This site posed a mixed chemical problem. Its helices presented leucines, valines and aromatic rings, which are best shielded from water, interleaved with arginines and acidic residues, which are costly to bury without a partner. A binder had to cover the first kind while accommodating the second.

The target was a cullin N-terminal domain-containing protein from an unclassified Monosporascus, possibly just one domain of it: MRGYNAVFECLIPTRFRNGVEGRELYGRLESYLKGVATTVYKEARDLPDGSIVGFYNEQWDRWNYAAKRNRDLLRYFERHWITREMAVTKQGPSRSDIYEIVDLHMKLWTSTVFEPLQRRLNRSGEEHGIKAKGIDGGSE

The starting design was a helical minibinder of 89 residues: MDREEIFKILEYIMAFFLFGADAFAKRIKNVSSSDAEILISMYKEFKKALEKFSKSSDSDDDDDDDFKDLFKLIKKIAKAILALIRRRR

The two are predicted to dock like this:
């Protein structure tokens, strides 16, 4: 805790605040990541079919790397707020919509980038022998 | 530092990882190219420190000597971003 306080007071003060502040941080994180993924989608959408799989795979590698680094950046928020909120929501009558940081990244990538491009990625992959990454992020 | 500033600082730090160095600079609107170059340099050091921290994370604990170096860089980056945010006001 001691090594985190000065930095997290600047970056993640919600580790010392009530659950309302933590939910706002989570919502802002989700919205920001959705916006980033939307930008990736729009750029990929405008590419020729011969370029789309290569661009997609390059951006997937970056997204996957960033998901792990953002988890490291937010590790205390995940360990203390996200884990508790998942446990609380799991006990309630509704299903949890709170994800661990890496899982949130993958959920947003799948819904925002992969699914809208899936048919083009499959078609281009068959023509050029290059397969899209990230499809099996949830299988392992 | 207010709540909005905190969220913007977090977004800028995450943007470096999500967009990379060159794309990061293009996606940060209203920041001069010299300020963006300073941030990119600091983020490169930050990336190295994070990778070192991530390698030791399998046996991770709350008594992190390796994380002290990471904290110094995060503070410098957060202060630099905060100054940029406030300069635009």
């Amino acid at each position: 805790m001691r090594g985190y306080n000065a930095v997290f007071e600047c970056l993640i003060p919600t580790r010392f605040r009530n659950g309302v502040e933590g939910r706002e941080l989570y919502g802002r994180l989700e919205s920001y990541l959705k916006g980033v993924a939307t930008t990736v989608y729009k750029e990929a959408r405008d590419l020729p079919d011969g370029s789309i799989v290569g661009f997609y795979n390059e951006q997937w590698d970056r997204w996957n790397y960033a998901a792990k680094r953002n988890r490291d950046l937010l590790r205390y928020f995940e360990r203390h707020w996200i884990t508790r909120e998942m446990a609380v929501t799991k006990q309630g009558p509704s299903r949890s919509d709170i994800y661990e940081i890496v899982d949130l990244h993958m959920k947003l990538w799948t819904s925002t980038v992969f699914e809208p491009l899936q048919r083009r990625l499959n078609r281009s992959g068959e023509e050029h022998g290059i397969k899209a990454k990230g499809i099996d992020g949830g299988s392992e | 530092m207010d709540r909005e500033e905190i969220f913007k600082i977090l977004e800028y730090i995450m943007a470096f990882f999500l967009f990379g160095a060159d794309a990061f600079a293009k996606r940060i609107k209203n920041v001069s190219s010299s300020d963006a170059e300073i941030l990119i340099s600091m983020y490169k050091e930050f990336k190295k420190a994070l990778e070192k921290f991530s390698k030791s994370s399998d046996s991770d604990d709350d008594d992190d000597d390796d994380f002290k170096d990471l904290f110094k860089l995060i503070k410098k980056i957060a202060k630099a971003i905060l100054a940029l945010i406030r300069r635009r006001r």

Nothing was measured in a lab; all structures and outcomes were computed. Every edit was made to the binder, and each variant was built on and compared with the current lead, initially the starting design.

## Variant 1: L10S+E51D

L10S+E51D was predicted to bind worse than the starting design. In binder helix 1, L10 had rested against target L11, whereas the small, polar serine only grazed target V7. In helix 3, D51 kept the hydrogen bond to target Y65 and added a salt bridge to target R69. Lost hydrophobic contact may have outweighed that gain, but the edits were not separated.

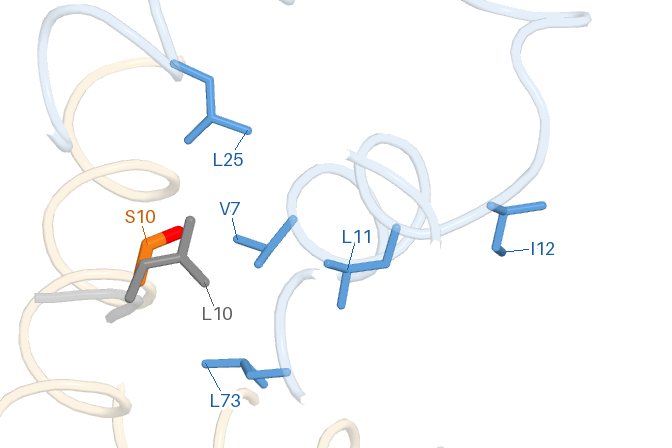
L10S near target V7, L11, L25 and L73, with the old side chain gray, the new one orange and target residues blue. These views use one predicted model apiece and draw its polar contacts as dashes; a bond that most other predictions lack is treated as absent in the text.

## Variant 2: I9L+E11L

The pair I9L+E11L underperformed badly in silico. Both positions lay in helix 1, where I9 had no consistent target contact and E11 lay against target Y32 and made a backbone hydrogen bond to it. The variant could not be placed reliably on the target, leaving no new contacts to interpret.

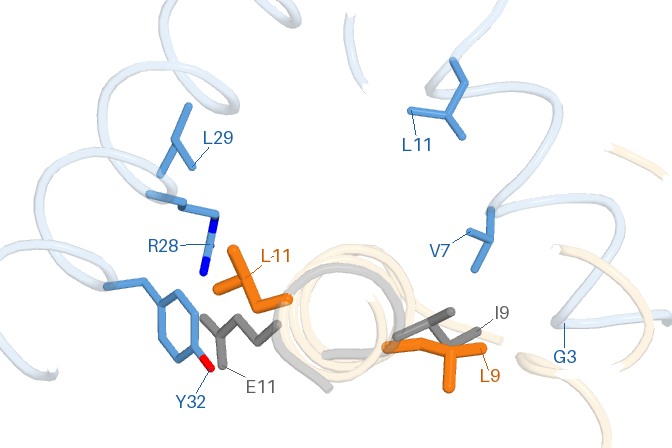
I9L+E11L, with target V7, L11, R28 and Y32.

## Variant 3: F7G

With F7G, predicted binding became far worse. The phenylalanine in helix 1 had spread across target E24, L25 and R28, while glycine scarcely reached R28. A ring can cover both a leucine and the hydrocarbon stems of charged residues, so its removal probably left that patch bare. Glycine also tends to destabilize helices.

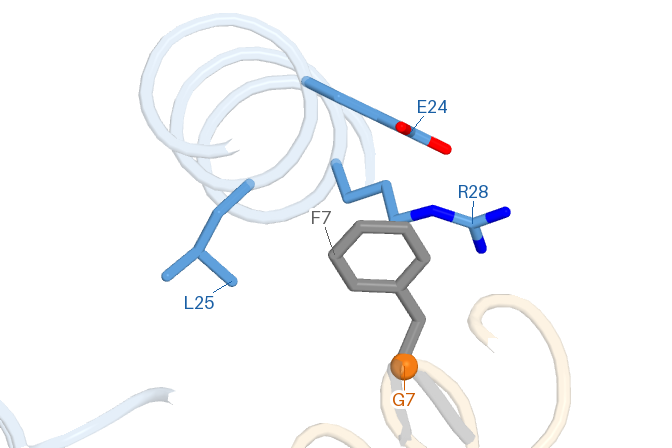
F7G beside target E24, L25 and R28.

## Variant 4: L18H

L18H performed about as well as the current lead in silico and was not kept. Near the end of helix 1, leucine had sat among target Y32, L33, V36, W63 and A66. Histidine retained all but L33 and hydrogen-bonded to target N70. Having a polar partner may have offset the cost of putting a polar ring in a hydrophobic pocket.

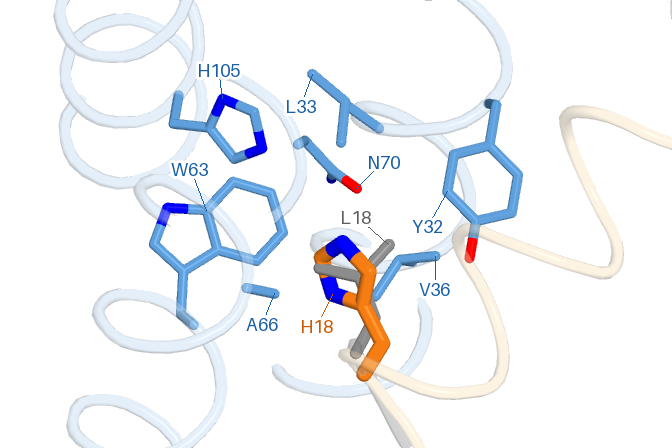
L18H among target Y32, L33, V36, W63, A66 and N70.

## Variant 5: E51I

E51I outperformed the starting design in silico and became the current lead. The glutamate's hydrogen bond to target Y65 gave way to isoleucine lying against target R69, whose long stem offers a nonpolar surface. The binder also shifted, bringing its F46 and L50 onto target L73, although its D62 lost a salt bridge to target R79. The benefit may have come from this reseating as much as from the new side chain.

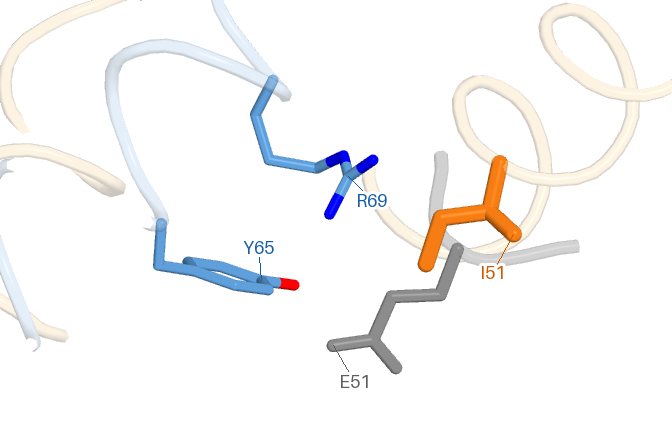
E51I beside target Y65 and R69.

## Variant 6: F7Y+A15G+F71R

F7Y+A15G+F71R left predicted binding about the same, and the current lead stayed. Y7 preserved the ring's contacts, reached target F16 and hydrogen-bonded to target E24. Position 15 only brushed target Y32 with either residue. In helix 4, F71 had leaned on target F8, but R71 sat near the like charge of target R2 in a shifted pose. Gains and losses may have cancelled.

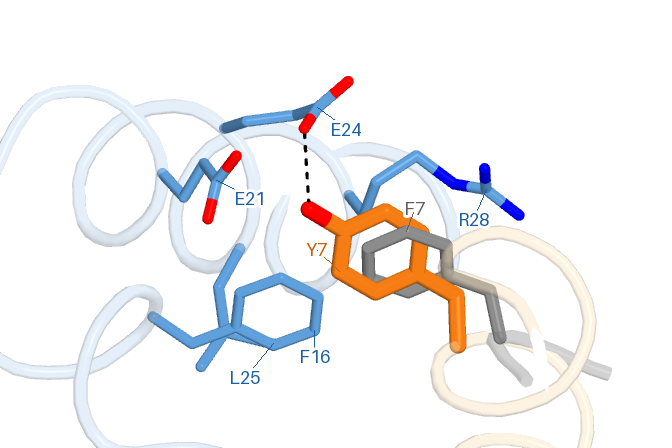
F7Y with target F16, E24, L25 and R28.

## Variant 7: F7Y

On its own, F7Y made no appreciable difference in silico and was not adopted. Tyrosine covered target E24, L25 and R28 just as phenylalanine had, this time without a hydrogen bond. Set beside the glycine result, this suggested that the ring mattered and the hydroxyl was merely tolerated.

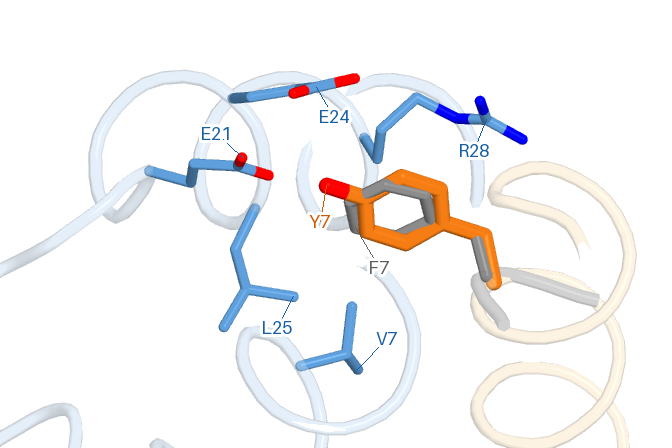
F7Y against target E24, L25 and R28.

## Variant 8: E11L

E11L alone was predicted to bind worse. Leucine still lay against target Y32, but the backbone hydrogen bond disappeared, as did the contacts of binder I13 with target L73 and binder M14 with target Y32. Making this position more hydrophobic apparently disturbed how helix 1 sat. The decline was smaller than with I9L+E11L, though that pair was built on a different lead.

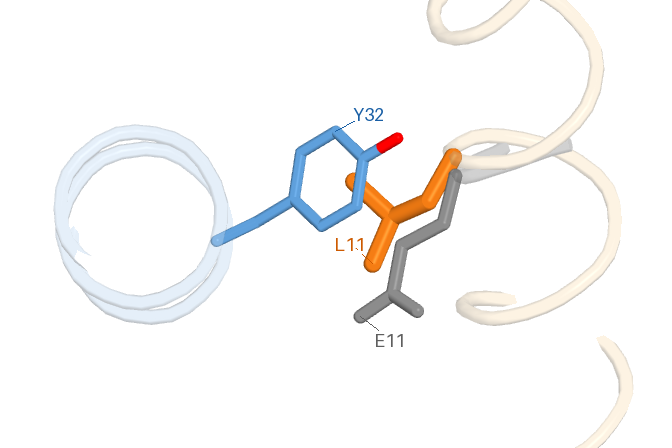
E11L next to target Y32.

## Variant 9: D62K

The charge reversal D62K underperformed the current lead in silico. Neither residue at this loop position held a lasting target contact, so no direct interaction explained the result. Elsewhere, binder F46 and L50 came off target L73. A lysine in this acidic loop may also have weakened its general attraction to the target's arginines.

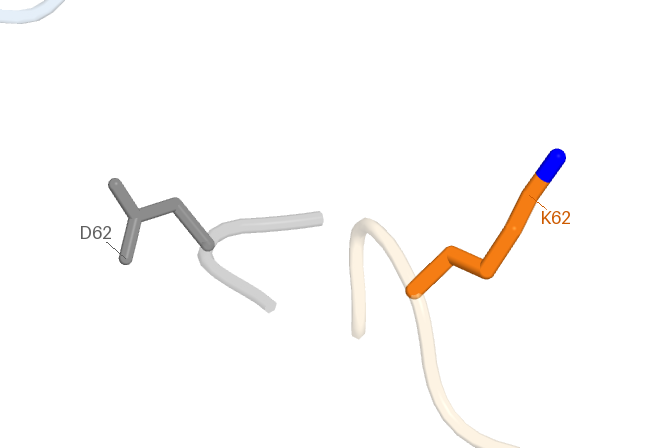
D62K, with the old binder laid onto the new pose and no target residue close enough to draw.

## Variant 10: E11M+S56F

E11M+S56F was predicted to bind far worse. Methionine preserved both interactions with target Y32. In the loop after helix 3, S56 had just reached target R75, and phenylalanine found no stable partner. Binder F53 lost its backbone hydrogen bond to target R75, and binder D58 its salt bridge to target R79. A disturbed loop was a plausible cause, but neither edit was isolated.

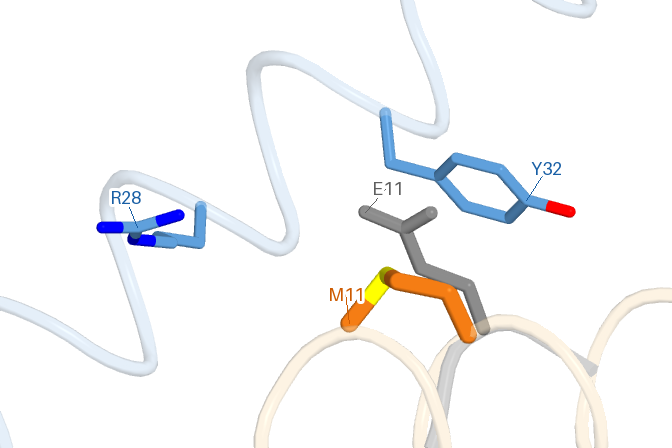
E11M beside target R28 and Y32.

## Variant 11: L10A

L10A underperformed by a wide margin in silico. In the current lead, leucine only skimmed target L25 and L73, and alanine lost even that. Farther away, binder F53 let go of target R75 and Y76, and the salt bridge from binder D58 to target R79 broke. Despite its light contacts, L10 probably filled space that kept the binder properly seated.

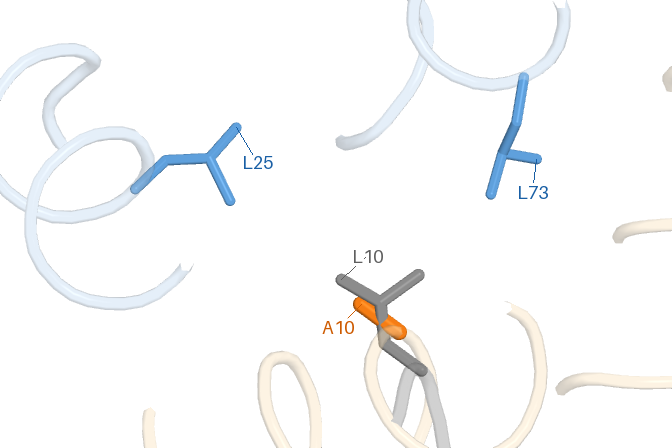
L10A near target L25 and L73.

## Variant 12: A15Y

Predicted binding was worse with A15Y. The large ring in helix 1 made no more than the glancing contact with target Y32 that alanine had, while binder F46 lost target L73. The added bulk bought no new interface, though the local contacts did not explain the decline.

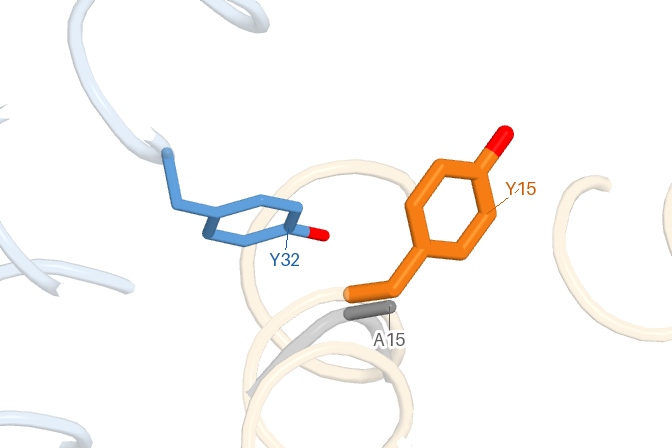
A15Y near target Y32.

## Variant 13: R3K+F7Y+S54A

R3K+F7Y+S54A roughly matched the current lead in silico and did not replace it. At the start of helix 1, lysine kept arginine's salt bridge to target E24. Both K3 and Y7 reached target V20, and Y7 hydrogen-bonded to target E24. In helix 3, A54 retained serine's contact with target D72 and its backbone hydrogen bond to target R75, which needs no side-chain hydroxyl. Each edit preserved the essential chemistry, consistent with the even result.

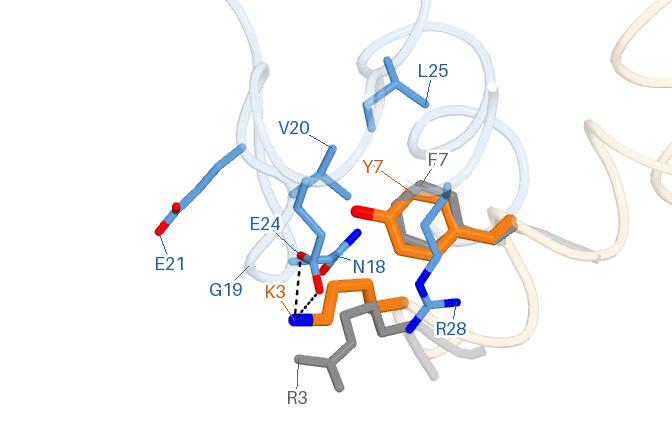
R3K+F7Y with target V20, E24, L25 and R28.

## Variant 14: F7D+F71V+I74W

F7D+F71V+I74W was predicted to bind much worse. D7 exchanged the ring's broad coverage for a salt bridge to target R28, while binder E4 lost its own bridge to that arginine. In helix 4, V71 still met target F8, and W74 extended beyond isoleucine's partner, target L11, to target V7, F8 and L73. Given F7G, the missing ring was a likely contributor, although the tryptophan may also have crowded the interface.

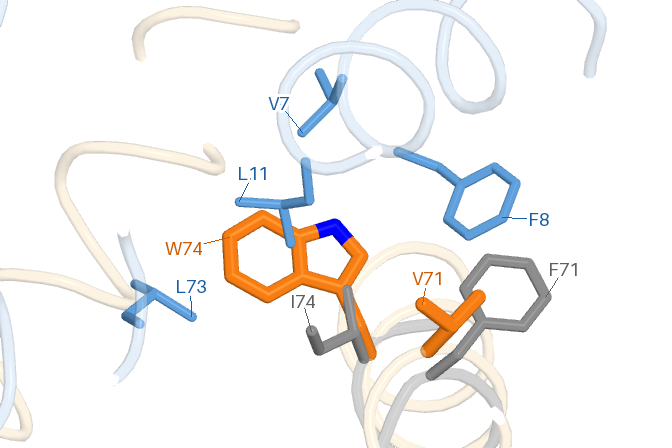
F71V+I74W facing target V7, F8, L11 and L73.

## Variant 15: L10W

L10W underperformed in silico. Tryptophan pressed against target L11 and L73, making firmer contact than leucine had, yet binder F53 and D58 lost the same interactions as with L10A. With smaller and larger residues both faring worse, this position seemed to call for a hydrophobic side chain of about leucine's size.

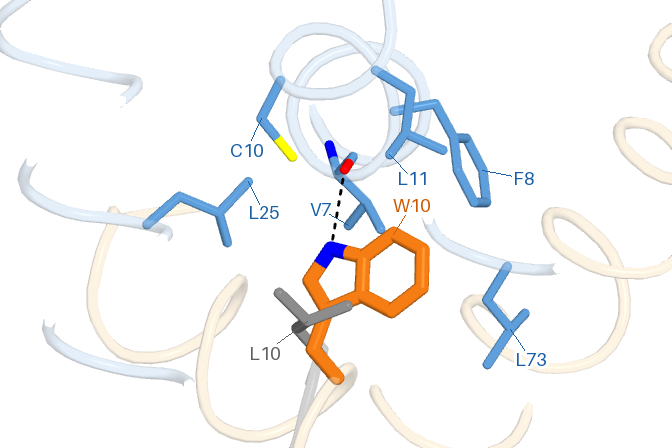
L10W among target V7, L11, L25 and L73.

## Variant 16: L50A

L50A caused a large drop in predicted binding. From helix 3, leucine had spanned target R69, D72 and L73, whereas alanine only grazed the first two. Binder F53 also lost target R75 and Y76, and binder S54 lost target D72. L50 probably anchored this stretch of helix, and a methyl group was too short to do so.

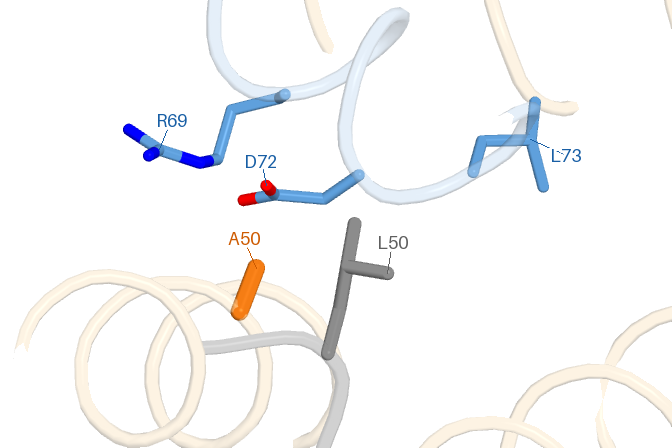
L50A opposite target R69, D72 and L73.

## Variant 17: I51M

I51M was predicted to bind worse than the current lead. Methionine did not hold isoleucine's contact with target R69, the pose moved, and binder F46 and L50 lost the contacts with target L73 that E51I had brought. Hydrophobicity alone was apparently insufficient; a compact, branched side chain may have fitted better than a flexible one.

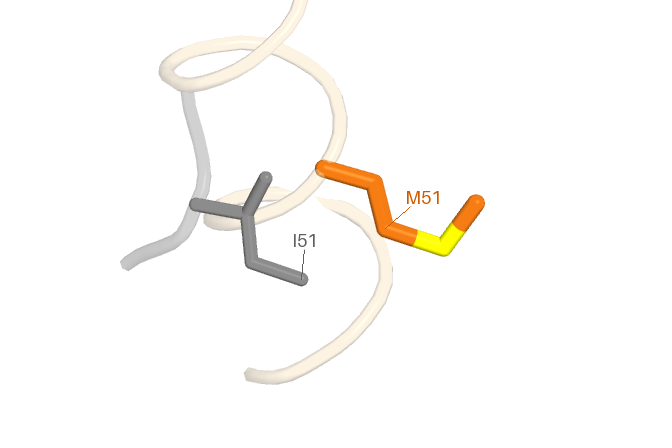
I51M, with the old binder laid onto the new pose and no target residue within drawing range.

## Variant 18: F53W+F71R

F53W+F71R outperformed in silico and took over as the current lead. Like phenylalanine, W53 lay against target R75 and Y76 and made a backbone hydrogen bond to R75. R71 maintained contact with target F8. The partners were unchanged, so they did not explain the gain. A larger ring could cover more of the arginine and tyrosine, and arginine can stack on an aromatic ring, but neither edit could be credited alone.

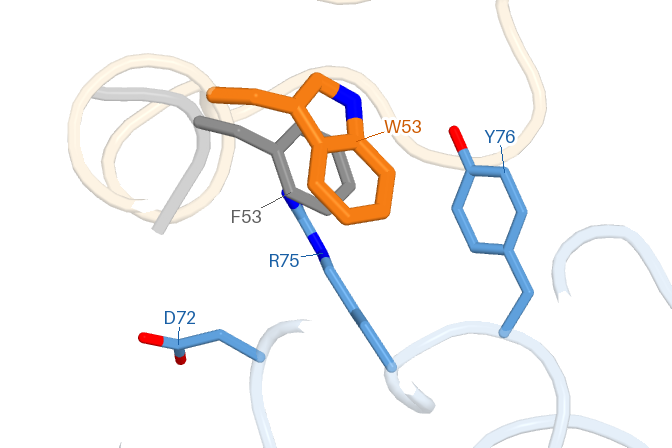
F53W beside target D72, R75 and Y76.

## Variant 19: F7Y+Y43L+K75S

F7Y+Y43L+K75S was predicted to bind better and became the current lead. Y7 kept the ring's contacts, added target V20 and hydrogen-bonded to target E24. Nearby, binder R3 hydrogen-bonded to the backbone of target G19, and binder E11 formed a salt bridge to target R28. Position 43 in helix 3 had no persistent target contact before or after, and K75S in helix 4 removed a faint one with target N5. Since F7Y had been neutral on an earlier lead, the gain could not be assigned to it alone.

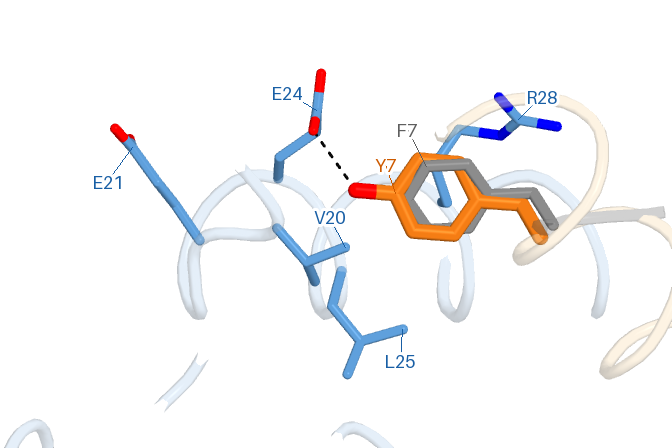
F7Y with target V20, E24, L25 and R28.

## The final design

The best design overall carried F7Y+Y43L+E51I+F53W+F71R+K75S. It far outperformed the starting design in silico, and its interface was predicted with confidence.

Its sequence was: MDREEIYKILEYIMAFFLFGADAFAKRIKNVSSSDAEILISMLKEFKKALIKWSKSSDSDDDDDDDFKDLRKLISKIAKAILALIRRRR

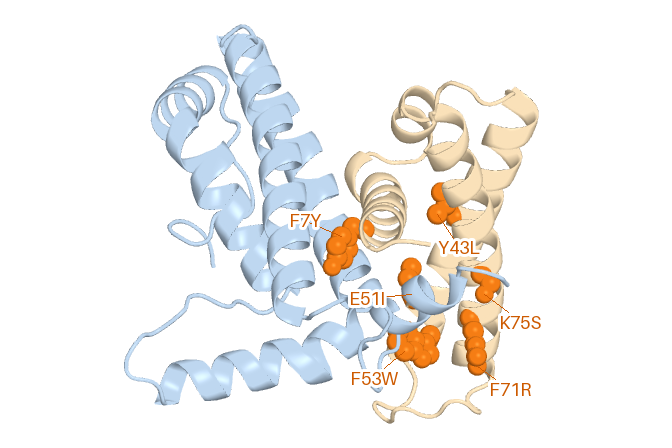
The whole final complex, with the target pale blue, the binder pale orange and the side chains that differ from the start as orange spheres.

## What the target wanted from a binder

On binder helix 1, the predictions favored an aromatic ring at position 7, either phenylalanine or tyrosine, over target E24, L25 and R28. They favored leucine at 10, near target L11, and glutamate at 11, beside target Y32 and R28. Binder M14, F17 and F19 extended the hydrophobic face but were never varied, while position 18 accepted leucine or histidine.

On helix 3, they favored leucine at 50 against target L73, isoleucine at 51 along target R69, and an aromatic residue at 53 against target R75 and Y76. Tryptophan there was supported only together with R71, which met target F8 from helix 4. Charged residues complemented the edges, with binder R3 pairing with target E24, binder E4 with target R28, and binder D58 and D60 with target R75 and R79.

The predictions argued against removing the ring at 7, shrinking 10 or 50, adding bulk at 10 or 15, placing leucine at 11 or methionine at 51, and reversing the charge at 62. An extra local contact was no guarantee of improvement, and the favored side chains were generally those that left the rest of the interface well seated.